# Designing a nanobody against a DUF2283 protein

A phenylalanine on a strand marks this site on a DUF2283 domain-containing protein from Pseudomonadaceae, offering both an aromatic ring and backbone hydrogen-bonding groups. Every structure here is computed, and every verdict on binding comes from a predicted interface rather than a measurement.

Target sequence: MEIAIEHHGLRLTLEVYSEDGVDLFTFAGAESIDAPYDVREVGKLLERDAFEIERLGHEELDRVRSINRFDFEESRAA

Starting nanobody: QVQLQESGGGLVQAGGSLRLSCAASGSISRIFAMDWDRQAPGKQRELVATITDNGRTTYADSVKGRFTISRDNAKNTVYLQMNSLKPEDTAVYYCNAFVPEGGLKLSDYWGQGTQVTVSS

Predicted complex (target, then binder):
């Protein structure tokens, strides 16, 4: 399962996997939202901001899971 | 661990062409991006071209229209086609690869460089 977050003008794609009941993230890609970017800065950003990126990842994963659960329950009512 | 090996450098007259290759080997699951840099004597290292795993390319203004970066994912190899070469293109050309290492880690690897010399 993949999710995307926005951080410092980049759209970061994260692969989600679970280990021992804990959701974890693996870097899967980056794109600049509006401008060219230096690929060398992506690795530095991931290292520098790992805690914030994980926090944003968990927030987005919770959002996606809530939307999917709601959509599933709505389709069953039909 | 990833090893990079550049090849294809040499001496060429102005207006000529060269094709550089950079082969990646070792324990490689995937490569996020690969670069070509160059450094002439007494100058700062300069980014020449970038290609990402989704095929997006970027070029320095000084080489646009003359140089083309491409990759062969099956061979883990990146190429730099250099046309209409000028004496100011004389430099050591370096290959660089960015490799996801799991988690939020992106490691970079460098080749040892290949000399390109353009005579007038």
């Amino acid at each position: 399962m993949e999710i995307a977050i926005e951080h410092h003008g980049l759209r970061l794609t994260l692969e989600v996997y679970s280990e021992d009941g804990v959701d974890l993230f693996t870097f899967a890609g980056a794109e600049s939202i509006d401008a060219p970017y230096d690929v060398r800065e992506v690795g530095k950003l991931l290292e520098r901001d790992a805690f914030e990126i994980e926090r944003l990842g968990h927030e987005e994963l919770d959002r996606v899971r809530s939307i999917n659960r709601f959509d599933f329950e709505e389709s069953r009512a039909a | 661990q990833v090893q990079l090996q550049e090849s294809g450098g040499g001496l060429v007259q102005a207006g000529g062409s060269l094709r550089l290759s950079c082969a990646a080997s070792g324990s490689i699951s995937r490569i996020f991006a690969m670069d070509w840099d160059r450094q002439a004597p007494g100058k700062q290292r300069e980014l020449v071209a970038t290609i990402t795993d989704n095929g997006r390319t970027t070029y320095a203004d000084s080489v646009k229209g003359r140089f083309t970066i491409s990759r062969d994912n099956a061979k883990n190899t990146v190429y730099l086609q250099m046309n209409s070469l000028k004496p100011e293109d004389t430099a050591v050309y370096y290959c660089n690869a960015f490799v996801p290492e799991g988690g939020l880690k992106l490691s970079d690897y460098w080749g040892q460089g290949t000399q390109v010399t353009v005579s007038s």

Numbering is sequential along each chain, not by an antibody scheme. The phenylalanine, target F27, initially touches binder F32 in CDR1 and L106 in CDR3, and shares a backbone hydrogen bond with binder G103. Target R40, on a helix, forms salt bridges with binder D35 and D37. Each candidate mutates the parent, meaning the best nanobody so far, and replaces it only if predicted to bind better.

1. What is expected of L to V at position 104 with L to Y at position 106? Predicted binding is much impaired. In the parent, these CDR3 leucines cover target F27 and a helical surface including V42, L46 and I53. The candidate cannot be placed reliably, so its contacts offer no explanation.

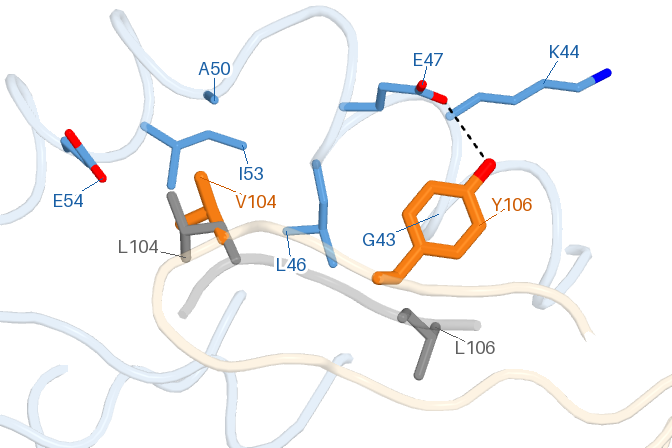
L to V at position 104 and L to Y at position 106 near target G43, L46 and I53, with old side chains gray, new ones orange and target residues blue. Only one of the repeated predictions is pictured each time, with dashes for its possible hydrogen bonds; the text follows the consensus of the predictions, so the two can differ.

2. Would D to Y at position 35 with R to Q at position 56 be expected to raise or lower binding? Neither, most likely. Binder Y35 lies against target R40, but both salt bridges to that arginine disappear. In CDR2, Q56 replaces glancing contacts with packing on target E31 and a hydrogen bond to the S32 backbone. Gains and losses may cancel.

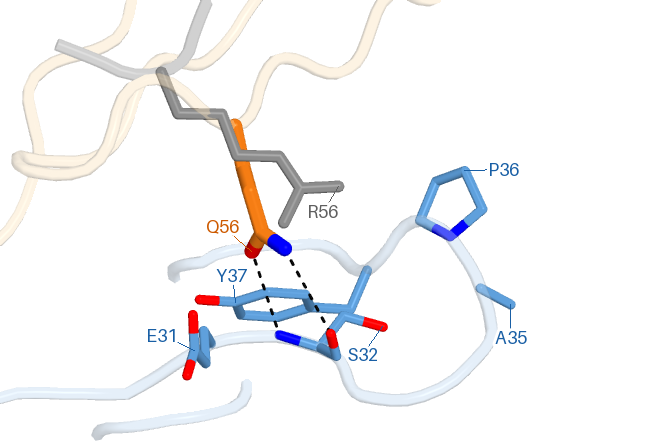
R to Q at position 56, near target E31 and S32.

3. With R to W at position 30 and F to Y at position 32, does the modelled candidate bind less well? No, it is predicted to bind better, and becomes the parent. Where the arginine only grazes target A28, W30 rests against both F27 and A28. Binder Y32 keeps the old ring's contacts and adds hydrogen bonds to target Y37 and the A30 backbone. Either the broader aromatic surface or the added hydroxyl could be responsible.

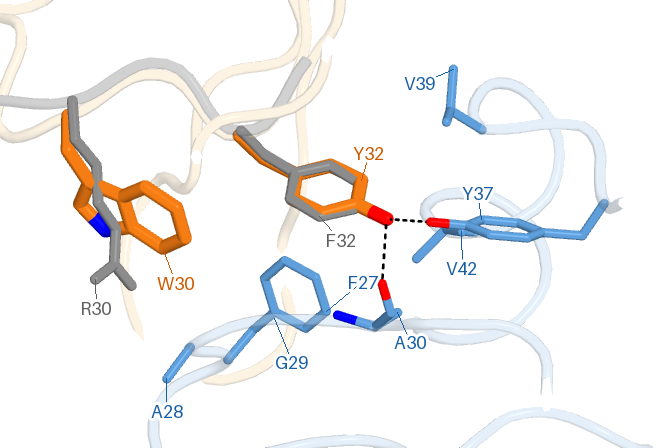
R to W at position 30 and F to Y at position 32, near target F27, A28, A30 and Y37.

4. After G to P at position 102, is the nanobody expected to hold on as well? No, its modelled hold is weaker. Neither residue makes much contact, but neighbouring G103 loses its backbone bond to target F27, and binder L104 trades target L46 and A50 for F25. Proline's rigid backbone probably reshapes the loop.

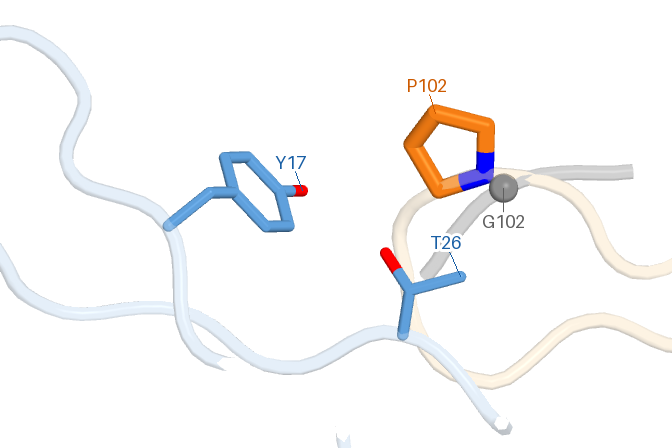
G to P at position 102, near target Y17 and T26.

5. Are N to R at position 54 and F to I at position 98 predicted to make a stronger binder? Yes, and both carry forward. R54 gives a previously unengaged CDR2 position a salt bridge to target E31, while I98 in CDR3 retains contact with target V39 and R40. The charge pair may outweigh losses such as binder Y32's bond to target Y37, but neither mutation is tested alone.

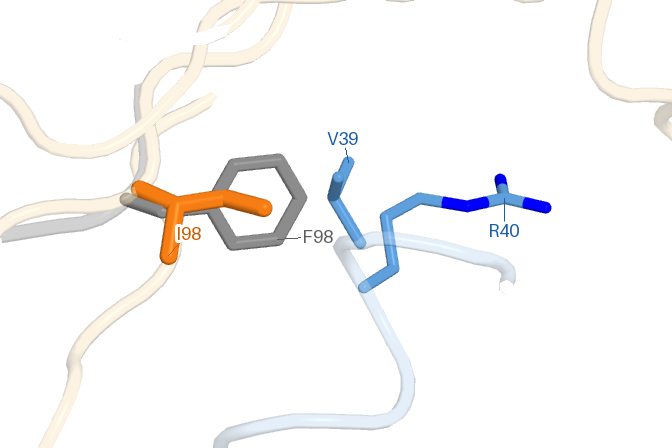
F to I at position 98, near target V39 and R40.

6. How should Y to L at position 32 with T to Y at position 50 compare with the parent? Computed binding is far worse. Leucine keeps target F27 and V39 but gives up G29, V42 and A30, including the backbone hydrogen bond. In CDR2, Y50 retains target V39 and adds a bond to the Y37 backbone, apparently without compensating.

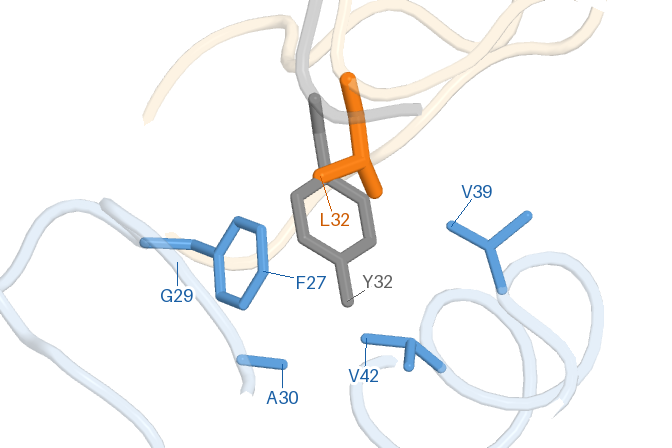
Y to L at position 32, near target F27, A30 and V39.

7. Would D to Y at position 35 alone be expected to raise or lower binding? Raise it, most likely, so this becomes the parent. Both side chains lie against target R40, but a ring may cover arginine's long chain and flat tip better, even though binder D37 loses its salt bridge. The same mutation brings no net gain in candidate 2, perhaps because of Q56 or the different parent.

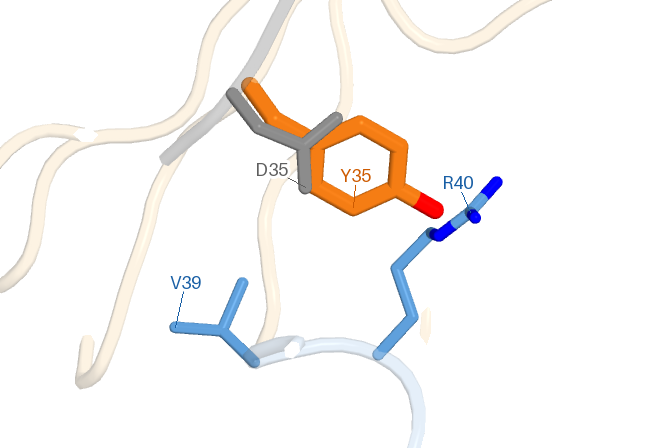
D to Y at position 35, near target V39 and R40.

8. Are Y to W at position 35 and P to N at position 100 expected to weaken binding? Yes, the predicted loss is large. Tryptophan still meets target R40, while N100 exchanges proline's packing on target F27 for a hydrogen bond to its backbone. Binder I98 also loses target V39, suggesting that nonpolar contact is hard to replace here.

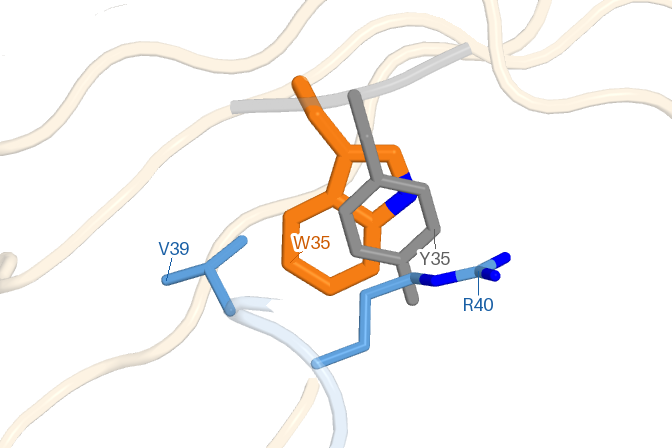
Y to W at position 35, near target V39 and R40.

9. With G to V at position 103 and L to K at position 104, is the modelled hold as good as before? No, it is expected to be far weaker. The backbone bond to target F27 disappears, and leucine's packing on target A50, I53 and E54 gives way to faint contacts. A charged lysine plausibly suits this largely nonpolar patch poorly, despite nearby glutamates.

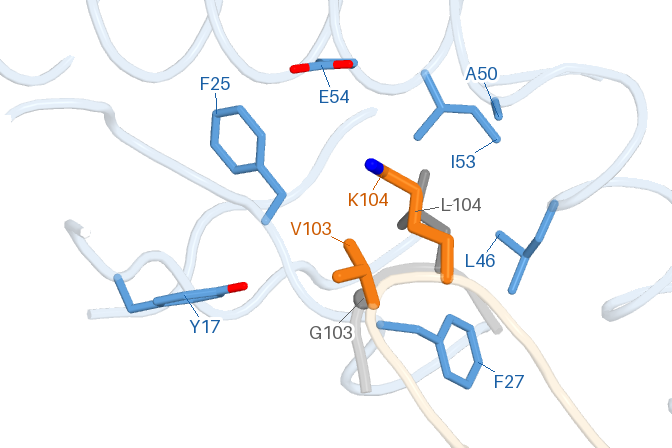
G to V at position 103 and L to K at position 104, near target F27, A50 and I53.

10. Is a candidate with Y to E at position 32 and Y to F at position 35 predicted to be stronger? No, it is modelled as much weaker. Glutamate bonds to target Y37 but loses V42 and the A30 backbone bond. Binder F35 touches target V39 and R40, and binder D37 regains its salt bridge. Placing a charge against nonpolar target F27 and V39 may cost more than these gains return.

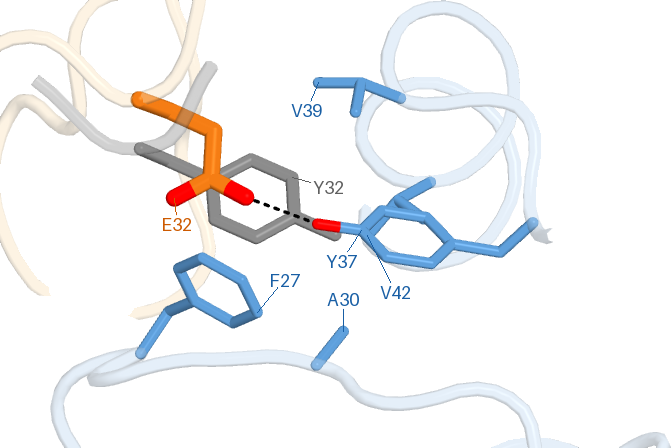
Y to E at position 32, near target F27, A30 and Y37.

11. What is expected of R to S at position 56 with E to R at position 101? Predicted binding is comparable, and the parent stays. In this parent, R56 forms a salt bridge with target E31. Serine loses it, suggesting that this particular bridge is dispensable. Position 101 makes no stable target contact before or after its mutation.

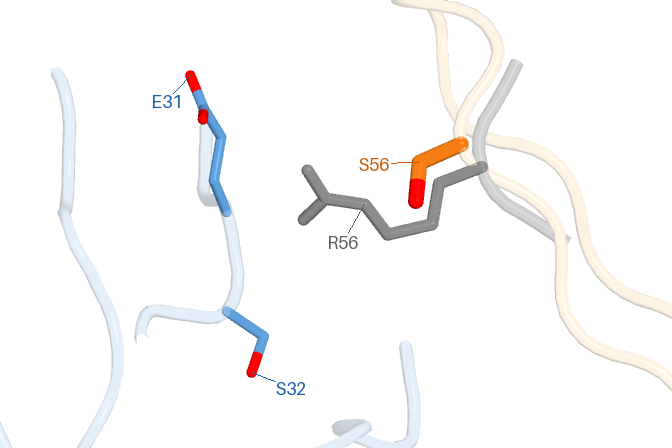
R to S at position 56, near target E31 and S32.

12. Would G to L at position 103 with L to V at position 104 be predicted to raise or lower binding? The computed effect is a sharp drop. The backbone bond to target F27 is lost, and the shorter valine sits against target F25, T26 and L46 instead of A50, I53 and E54. Either mutation could displace the loop.

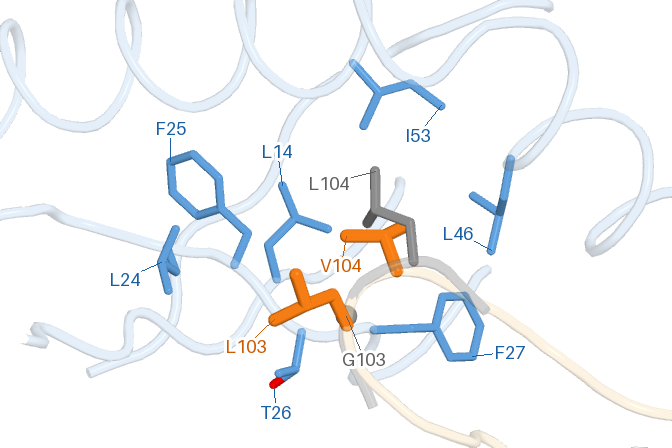
G to L at position 103 and L to V at position 104, near target F25, F27 and L46.

13. With only G to I at position 103, is the candidate expected to bind less well? Yes, its predicted binding is weaker. Isoleucine merely brushes target F25 and E54, and the backbone bond to F27 disappears. This isolated mutation suggests that glycine's small size or flexibility lets the two backbones meet.

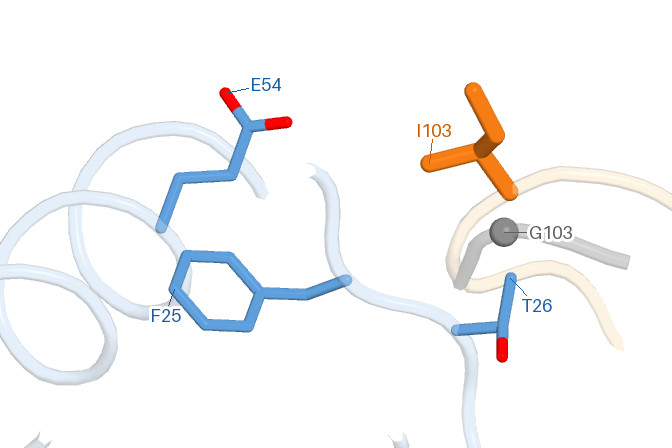
G to I at position 103, near target F25, T26 and E54.

14. Is the nanobody predicted to hold on as well after Y to H at position 32 and L to F at position 104? No, its computed hold is far weaker. Histidine loses target V39, V42 and the A30 backbone bond, whereas phenylalanine keeps leucine's contacts and adds target F25 and L46. The contacts point to position 32, although crowding at 104 remains possible.

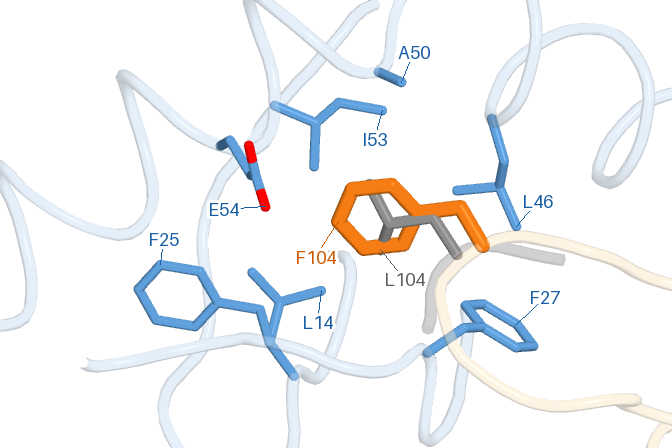
L to F at position 104, near target F25, L46, A50 and I53.

15. Are G to A at position 103 and L to R at position 106 expected to give a stronger binder? No, a much weaker one is predicted. In the parent, these positions supply the backbone bond to target F27 and packing on F27, V42, G43 and L46. Arginine seems ill suited to that nonpolar surface, but there is no dependable model of the new contacts.

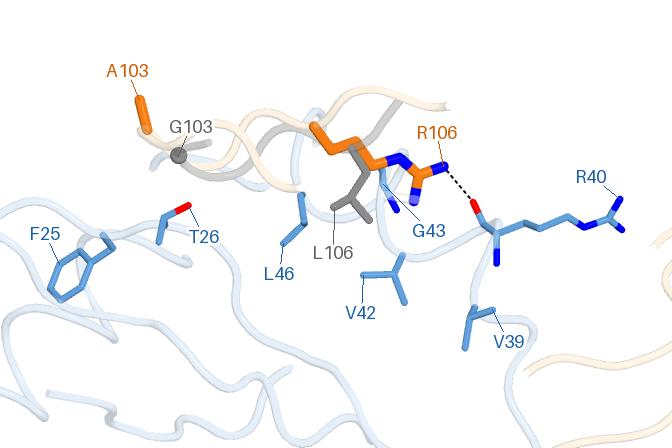
G to A at position 103 and L to R at position 106, near target V42, G43 and L46.

16. What should follow from I to V at position 98 with L to D at position 106? Modelled binding is severely impaired. The shorter valine scarcely reaches target V39, and aspartate replaces leucine's broad packing with a hydrogen bond to the target G43 backbone. Both mutations remove nonpolar contact, which probably explains the decline.

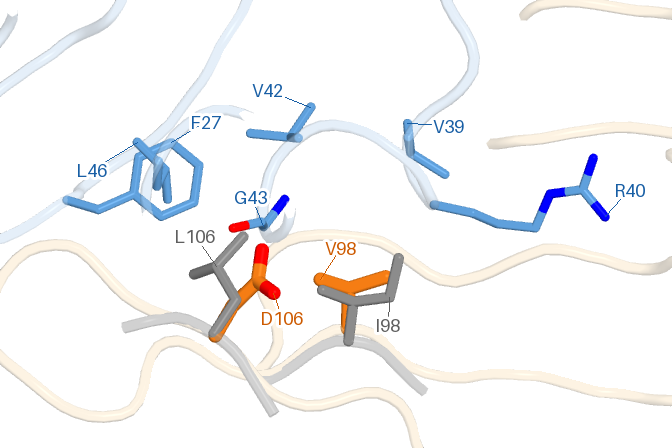
I to V at position 98 and L to D at position 106, near target F27, V39 and G43.

17. Would W to Y at position 30 with Y to I at position 32 be expected to raise or lower binding? A steep fall is predicted. Binder Y30 loses target F27 and only skims A28, while binder I32 keeps just F27 and has no hydroxyl for the target A30 backbone. The smaller pair seems to cover the strand poorly.

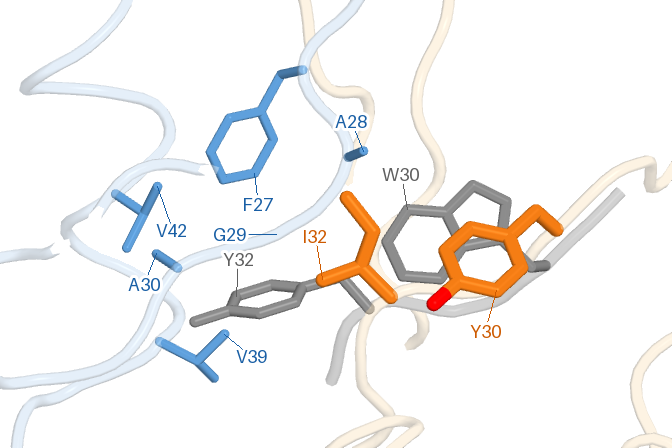
W to Y at position 30 and Y to I at position 32, near target F27, A28 and A30.

The best design is candidate 7, with a confidently modelled interface and far better predicted binding than the start. It carries R to W at position 30, F to Y at position 32, D to Y at position 35, N to R at position 54 and F to I at position 98.

Final nanobody: QVQLQESGGGLVQAGGSLRLSCAASGSISWIYAMYWDRQAPGKQRELVATITDRGRTTYADSVKGRFTISRDNAKNTVYLQMNSLKPEDTAVYYCNAIVPEGGLKLSDYWGQGTQVTVSS

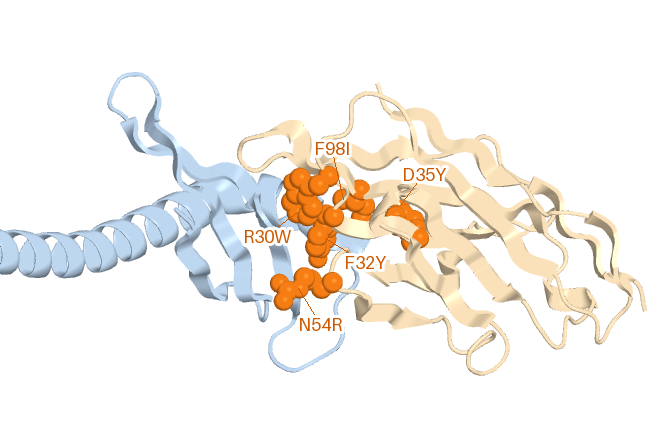
The final complex, with the target pale blue, the binder pale orange and side chains that differ from the start as orange spheres.

The predictions favor a binder that surrounds target F27 with aromatic and nonpolar side chains, here W30, Y32, P100 and L106. They also favor hydrogen bonds to that strand's backbone, from tyrosine at 32 and glycine at 103. Against the target's helical surface, the preferred binder residues are leucines at 104 and 106, a nonpolar side chain at 98 long enough to reach target V39, and tyrosine at 35 against target R40. Evidence for an arginine near target E31 is less clear.

The predictions disfavor proline at 102 and bulk at 103. On the less direct evidence of paired mutations, they also disfavor replacing binder Y32 or putting charges at 104 and 106.